# A nanobody against a bacterial cyclic nucleotide-binding domain-containing protein

The target is a cyclic nucleotide-binding domain-containing protein from Bacteria. The structures and the effects on binding described here were all computed by a predictive model, and none has been tested by experiment.

Target sequence, numbered sequentially: MSELARIETVVFLQSVDVFSYCKAEEVLRIAAIAQERSVAAGEKIYSANEPAEAMFCVVRGSVKVEPGNGETKIVGPLATFGGVDILRSRLRTTSATAETDTLLLAIESDDLFDLLSNNIEIVKALFRHLIERFQHE

Starting nanobody, also numbered sequentially rather than by an antibody scheme: QVQLVESGGGLVQAGGSLRLSCAASGFTFPPSVMAWYRQAPGKEREWVAAIAVRNGYTKYADSVKGRFTISRDNAKNTVYLQMNSLKPEDTAVYYCYVLAGRIYWGQGTQVTVSA

Here is the predicted structure of the unmutated complex.
Amino acid sequence: MSELARIETVVFLQSVDVFSYCKAEEVLRIAAIAQERSVAAGEKIYSANEPAEAMFCVVRGSVKVEPGNGETKIVGPLATFGGVDILRSRLRTTSATAETDTLLLAIESDDLFDLLSNNIEIVKALFRHLIERFQHE
Amino acid sequence: QVQLVESGGGLVQAGGSLRLSCAASGFTFPPSVMAWYRQAPGKEREWVAAIAVRNGYTKYADSVKGRFTISRDNAKNTVYLQMNSLKPEDTAVYYCYVLAGRIYWGQGTQVTVSA
């Protein structure tokens, strides 16, 4: 059973970091391919070296992301994880585990790429976000 | 250099209120998400509340809904947590969290709620 109503999903996704430059109609299309996933505290979401098949937005709860040689990160609501792997290497470079009971929105990589291929304005919005991220790095 | 400085913690009786602040400085561009986490002794750090900087959208953990309010002051780059109707279960170190390309943490401020 879905915890989020369709309208709540759109409002939430408009506020998610990486989608912040998307227009409302573009967010509607992203919401249409997003699937809820509930994970229990301590449950592994993915492990390093697995195929990278989805990116995730945190709706509620928190996720620990453990890069091999890097800093462990805690990802919480309005933030995303796992997206770099599907764009860069198609293999997970990190492991992700729910810290607490967590609700995610999953966006499968095939669905995302299909959406992007038909919607240049979403691609532009994601690029604007990435450019801003590099400037903070 | 990015700095996050929390303040406003302390000891309070159950039913009381506290207001936490986190002053953020050293960012080249504004943060995108600001949030509060907390960690009670012997427990994992847990998310409490988050606010999207761009549009003011807020989310709360179920355990604090209706009692806590997250807000921010754009001009001062400061995020607040107004905590009302405090319970002993709210006792924890509260951490400021800022997403600005990378994740930044404050050093934490202790909140203790006595019965």
């Amino acid at each position: 059973m879905s915890e989020l109503a369709r309208i709540e999903t759109v409002v939430f996704l408009q506020s998610v970091d990486v989608f912040s430059y998307c227009k409302a109609e573009e967010v509607l299309r992203i919401a249409a391919i997003a699937q809820e996933r509930s994970v229990a505290a301590g449950e592994k979401i993915y492990s390093a070296n697995e195929p990278a098949e989805a990116m995730f937005c945190v709706v509620r709860g928190s996720v620990k992301v453990e890069p091999g040689n890097g800093e462990t990160k805690i990802v919480g609501p309005l933030a995303t994880f796992g997206g770099v792997d599907i764009l860069r290497s198609r293999l997970r470079t990190t492991s992700a585990t729910a810290e607490t009971d967590t609700l995610l929105l999953a966006i499968e990589s095939d669905d995302l790429f299909d959406l992007l291929s038909n919607n240049i304005e979403i691609v532009k919005a994601l690029f604007r976000h990435l450019i801003e991220r590099f400037q903070h790095e | 250099q990015v700095q996050l400085v929390e303040s406003g913690g302390g000891l309070v009786q159950a039913g009381g209120s506290l207001r936490l602040s986190c002053a953020a400085s050293g960012f080249t561009f504004p943060p995108s998400v600001m949030a509060w986490y907390r960690q009670a002794p012997g427990k994992e750090r847990e998310w409490v509340a988050a606010i999207a900087v761009r549009n003011g959208y807020t989310k709360y953990a179920d355990s604090v809904k209706g009692r806590f309010t997250i807000s921010r002051d754009n001009a001062k780059n400061t995020v607040y947590l107004q905590m009302n109707s405090l319970k002993p279960e709210d006792t924890a170190v509260y951490y400021c969290y800022v997403l600005a390309g990378r994740i930044y943490w404050g050093q934490g401020t202790q909140v203790t709620v006595s019965a």

## CDR2 and CDR3 over the Leu78 and Asp17 surface

The first substitution, A50R, fell in CDR2 of the binder. Taken alone, the A50R variant may well bind the target far less tightly than the starting design, which remained the running best. Ala50 had made only light contact with Pro77 and Leu78 of the target. The arginine that replaced it could not be placed with any confidence. A likely reason is size: a long side chain was put where a methyl group had been.

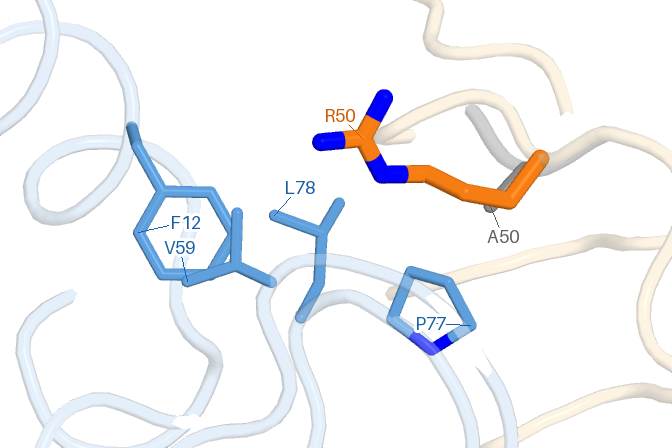
Close-up of A50R, with the old side chain in gray, the new one in orange, and target residues Phe12, Val59, Pro77 and Leu78 in blue. The close-ups each come from a single predicted structure, whose polar contacts are dashed; only those that persist from model to model count as bonds in the text.

Next came Y57F, also in CDR2. Relative to the running best, Y57F was predicted to make the interaction with the target much weaker, so Tyr57 was kept. Tyr57 lay against Val11, Phe12, Ser15 and Leu78 of the target, and Phe57 touched the same four residues, although the modelled pose shifted. The substitution removes only a hydroxyl group. No hydrogen bond from that hydroxyl to the target had been seen, so the contacts do not explain the size of the drop.

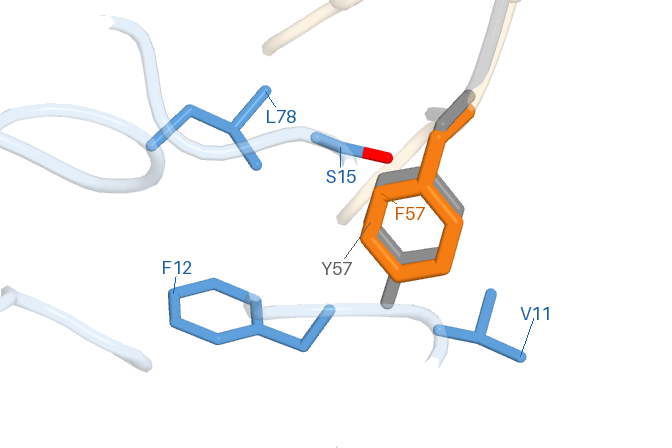
Close-up of Y57F with target residues Val11, Phe12, Ser15 and Leu78.

L99H moved the changes to CDR3. It probably impaired binding, by a plain margin in the prediction, and was not carried forward. Leu99 sat loosely beside Asp17 and Ala79 of the target, and His99 stayed equally loosely beside the same pair. With the neighbors unchanged, the difference may lie in polarity, since histidine gives up leucine's greasy surface next to Ala79.

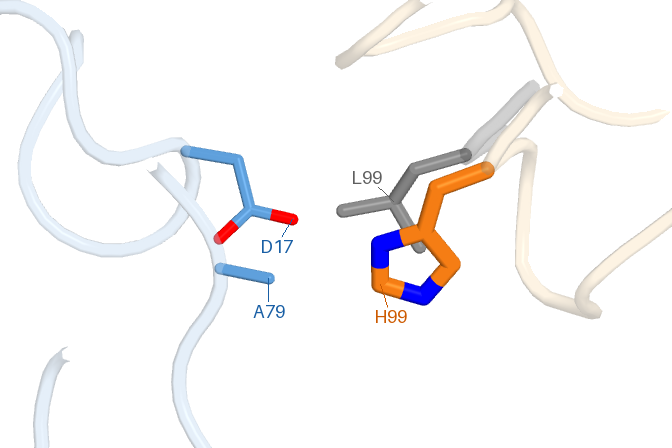
Close-up of L99H with target residues Asp17 and Ala79.

I103V was a smaller change at the far end of CDR3. Its predicted effect was neutral for binding, and the running best stayed as it was. Ile103 had brushed against Lys73 and Ile74 of the target, and Val103 did the same. Both side chains are branched and greasy and differ by a single carbon, which probably mattered little in so light a contact.

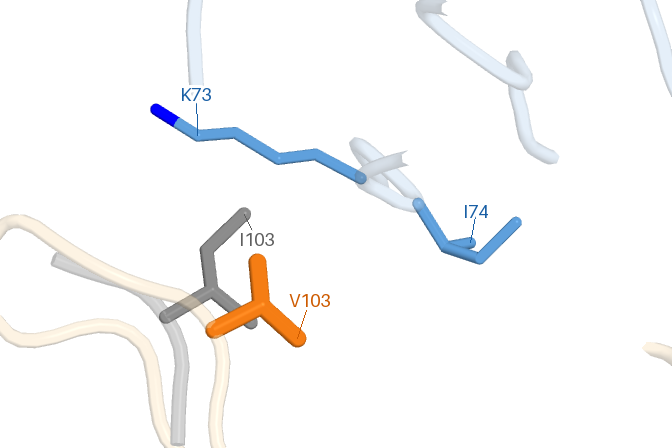
Close-up of I103V with target residues Lys73 and Ile74.

A50W returned to the CDR2 position beside Pro77 and Leu78. Introduce A50W and what you get, according to the model, is a large decline in binding; Ala50 was retained. As with arginine, the model found no reliable position for the new side chain. Tryptophan is uncharged and aromatic, so charge alone cannot account for both results. Bulk is what the two replacements share, and it is the simpler inference.

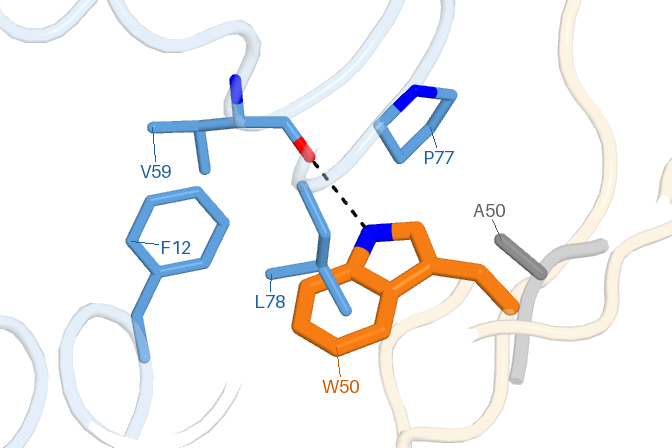
Close-up of A50W with target residues Phe12, Val59, Pro77 and Leu78.

R54Q was placed further along CDR2. Taken alone, the R54Q variant may well bind the target as tightly as the running best, and it was not adopted. Arg54 had rested on Tyr21 of the target, whereas Gln54 rested on the neighboring Ser20. Elsewhere, the binder's Phe29 picked up a contact with Glu132. One modest contact was thus exchanged for others, which may be why the loss of a positive charge cost nothing noticeable.

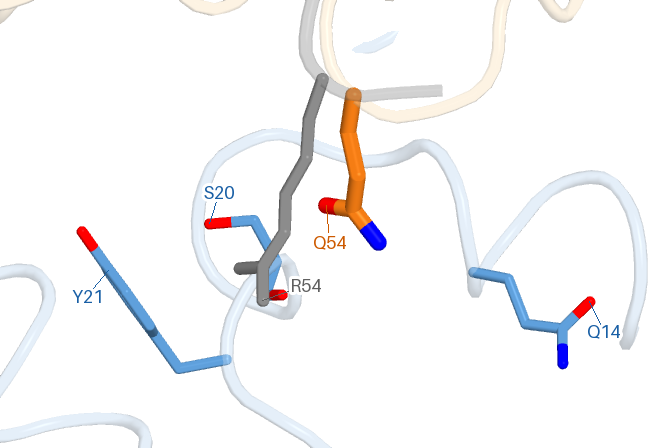
Close-up of R54Q with target residues Gln14, Ser20 and Tyr21.

## Tyr97 and the CDR1 loop

Y97T altered a CDR3 residue near the target's Ile74. Relative to the running best, Y97T was predicted to make the interaction with the target weaker, and Tyr97 stayed. The tyrosine side chain had hydrogen-bonded to the backbone of Ile74. Thr97 made no lasting contact with the target at all. Threonine also carries a hydroxyl, but on a much shorter side chain, so it probably could not reach.

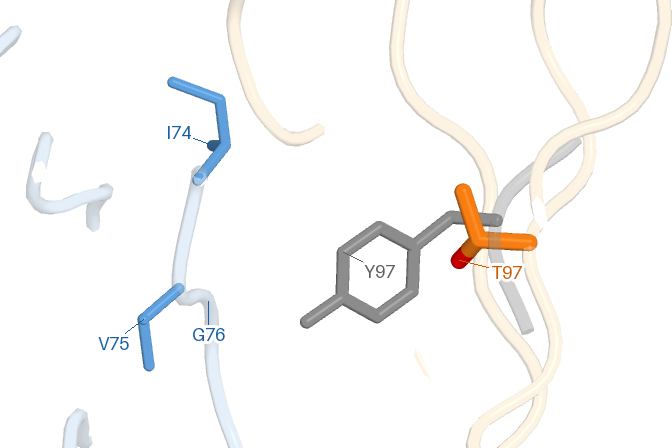
Close-up of Y97T with target residues Ile74, Val75 and Gly76.

S32L changed a CDR1 residue facing Asp17 of the target. The substitution probably impaired binding severely, and the running best was unchanged. Ser32 had both touched Asp17 and formed a hydrogen bond with it. Leu32 still lay against Asp17 but had no polar group to offer. Leaving an acidic side chain beside a greasy one, without its hydrogen bond, is a reasonable explanation for the loss.

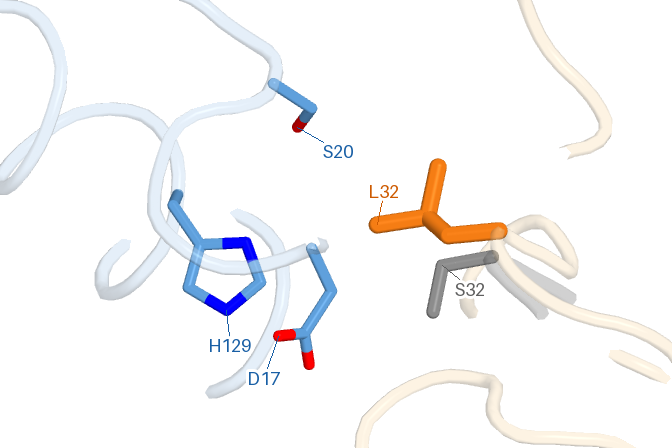
Close-up of S32L with target residues Asp17, Ser20 and His129.

F29Q was made nearby in CDR1, close to the end of the target chain. Its predicted effect was favorable for binding, and this variant became the running best. Phe29 had touched His136 and hydrogen-bonded to it through its own backbone. In the new pose, Gln29 lay against Arg133 and Glu137 and formed a hydrogen bond with Glu137. A polar side chain probably suits these charged neighbors better than a phenyl ring does.

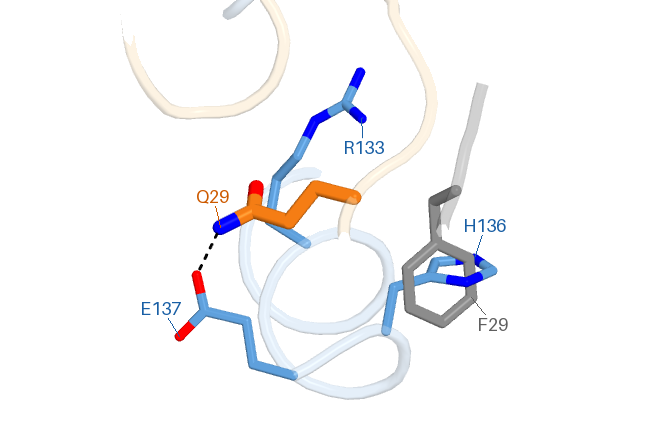
Close-up of F29Q, with the old binder laid onto the new pose, and target residues Arg133, His136 and Glu137.

## CDR3 beside Asp17, CDR2 beside Phe12

L99H was then tried again, this time in the background containing Gln29. Introduce L99H here and what you get is a steep predicted decline in binding, so Leu99 was kept. The leucine had again been in light contact with Asp17 and Ala79 of the target, but this time His99 held no steady contact with either. The result agrees with the earlier one in direction and is larger in size. Loss of a greasy side chain remains the likeliest reason.

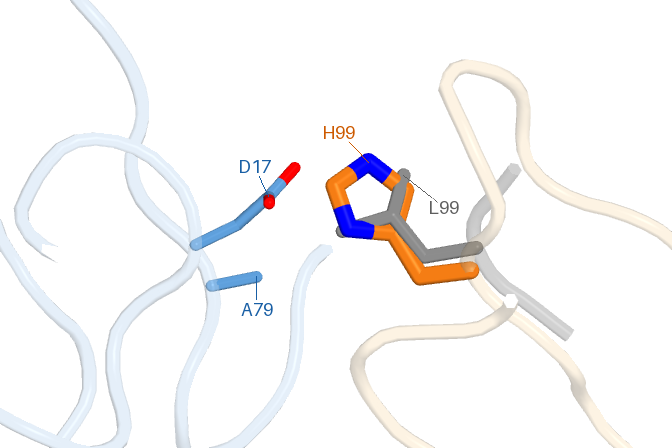
Close-up of L99H in the Gln29 background with target residues Asp17 and Ala79.

Y97L + L99R changed two CDR3 positions together. The double variant may well bind the target far less tightly than the running best, and neither substitution was kept. Tyr97 lost its side-chain hydrogen bond to the backbone of Ile74, Leu99 lost its light contact with Asp17 and Ala79, and neither replacement could be positioned confidently. Leucine cannot make the hydrogen bond that tyrosine made, but the damage cannot be divided between the two changes.

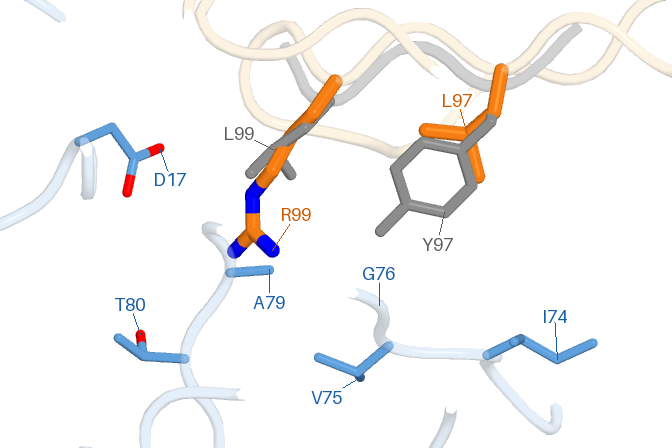
Close-up of Y97L + L99R with target residues Asp17, Ile74, Val75, Gly76, Ala79 and Thr80.

K59L replaced a charged residue at the end of CDR2. Relative to the running best, K59L was predicted to make the interaction with the target stronger, and it was carried forward with F29Q. The binder's Lys59 had lain along Phe12 and Val59 of the target. Leu59 kept Phe12 and exchanged Val59 for Leu78. All of these target residues are greasy, so an uncharged, greasy side chain is probably the better match.

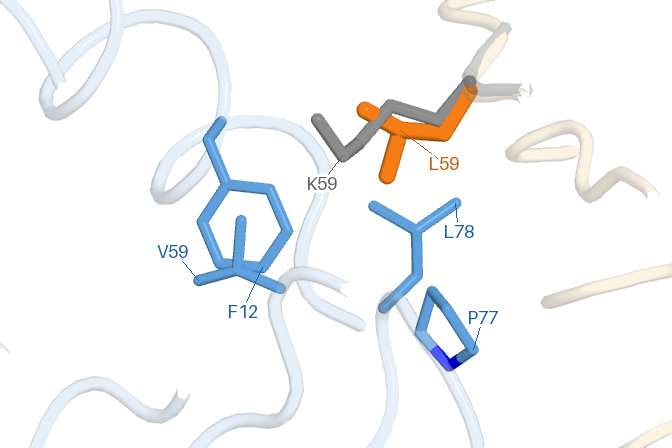
Close-up of K59L with target residues Phe12, Val59, Pro77 and Leu78.

S32W + A52G paired a CDR1 change with one in CDR2. Together they probably impaired binding badly, and both were dropped. Trp32 still lay against Asp17 of the target but without the hydrogen bond Ser32 had made. Gly52 kept a slight contact with Leu78 and lost the one with Ser15, while the binder's Tyr57 came away from Leu78. The missing bond to Asp17 echoes S32L, though this pair does not show which change did the harm.

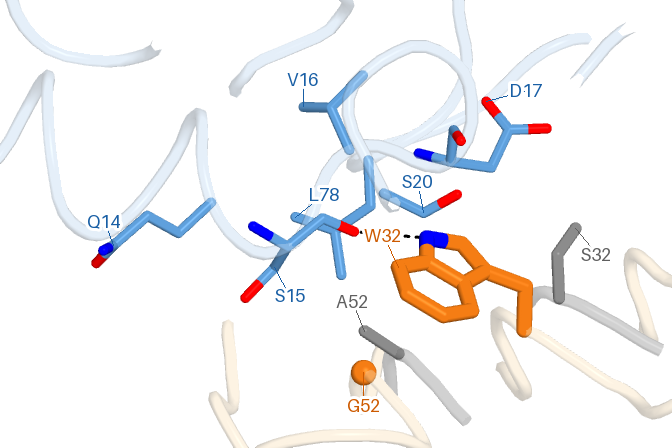
Close-up of S32W + A52G with target residues Gln14, Ser15, Val16, Asp17, Ser20 and Leu78.

## The far side of CDR3 and the start of CDR1

Y97W + G101Q again changed CDR3 at two places. The predicted effect was favorable for binding, and the pair joined F29Q and K59L in the running best. Trp97 preserved the side-chain hydrogen bond to the backbone of Ile74. Gly101 had hydrogen-bonded to Arg133 of the target through its backbone, whereas Gln101 only grazed that residue. The larger aromatic ring at position 97 may have helped, but the two substitutions were never separated.

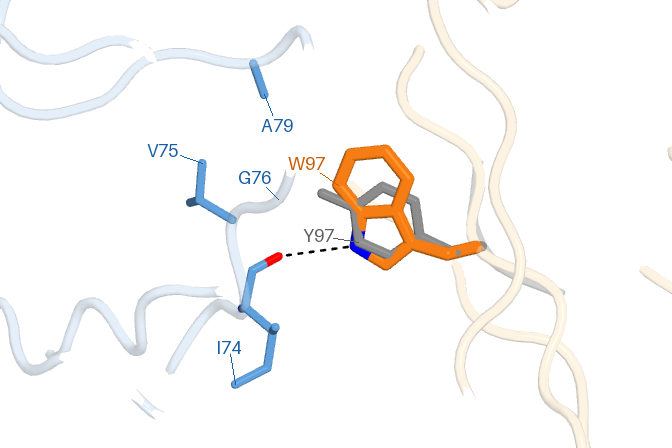
Close-up of Y97W with target residues Ile74, Val75, Gly76 and Ala79.

T28M lay at the start of CDR1. Introduce T28M and what you get is no predicted shift in binding, so Thr28 remained. The threonine had no steady contact with the target, and Met28 gained only a glancing one with His136. So slight a contact probably adds little.

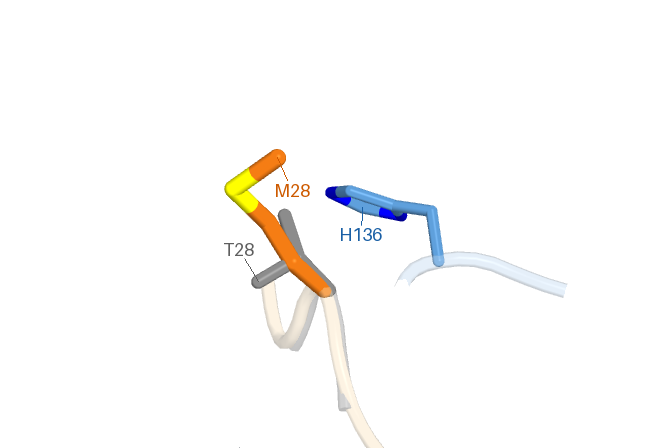
Close-up of T28M with target residue His136.

R102Q was a CDR3 substitution. The R102Q variant may well bind the target as tightly as the running best, and it was not carried forward. Neither Arg102 nor Gln102 held a steady contact with the target, which fits the absence of any effect.

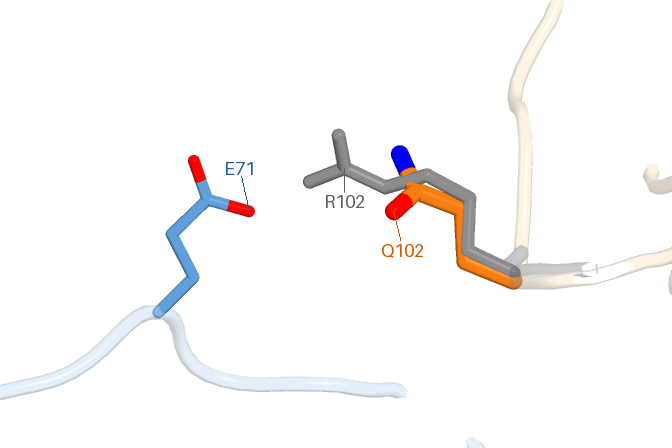
Close-up of R102Q with target residue Glu71.

## The final complex

The best design overall was therefore the one carrying F29Q, K59L, Y97W and G101Q. It was predicted to bind far more strongly than the starting nanobody, and its modelled interface was a confident one.

Final design: QVQLVESGGGLVQAGGSLRLSCAASGFTQPPSVMAWYRQAPGKEREWVAAIAVRNGYTLYADSVKGRFTISRDNAKNTVYLQMNSLKPEDTAVYYCWVLAQRIYWGQGTQVTVSA

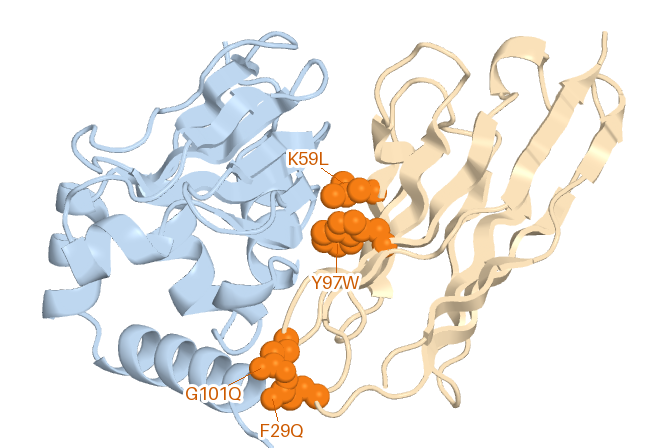
The whole final complex, with the target in pale blue, the binder in pale orange, and the side chains that differ from the start as orange spheres.

## What this target wants from a binder

The predictions favor a greasy CDR2 surface against Phe12 and Leu78 of the target. Leucine at binder position 59 suited it better than lysine, and Tyr57 should stay a tyrosine, even though the contacts do not show why its hydroxyl matters. Position 50 calls for a small side chain, as both arginine and tryptophan fared very poorly there.

Beside the target's Asp17, the predictions favor a small hydrogen-bonding residue at position 32, which serine provides. Leucine lost that bond and did much worse; tryptophan lost it too, but was tested only with A52G. Leu99, close by, is best left greasy: histidine failed in two backgrounds, and arginine failed alongside Y97L.

Position 97 needs a side chain that can reach the backbone of Ile74 and hydrogen-bond to it. Tyrosine and tryptophan both did so, while threonine did not. Tryptophan looks promising, but its gain came together with G101Q. Near Arg133 at the end of the target chain, polar glutamine at position 29 was favored over phenylalanine.

Positions 28, 54, 102 and 103 tolerated the single changes tried, so they offer room for adjustment but showed no gain. Asn55, which hydrogen-bonds to Ser15, and Trp47, which covers Arg60, Gly61 and Pro77, were never varied. They look like useful contacts in the model, but their importance remains untested.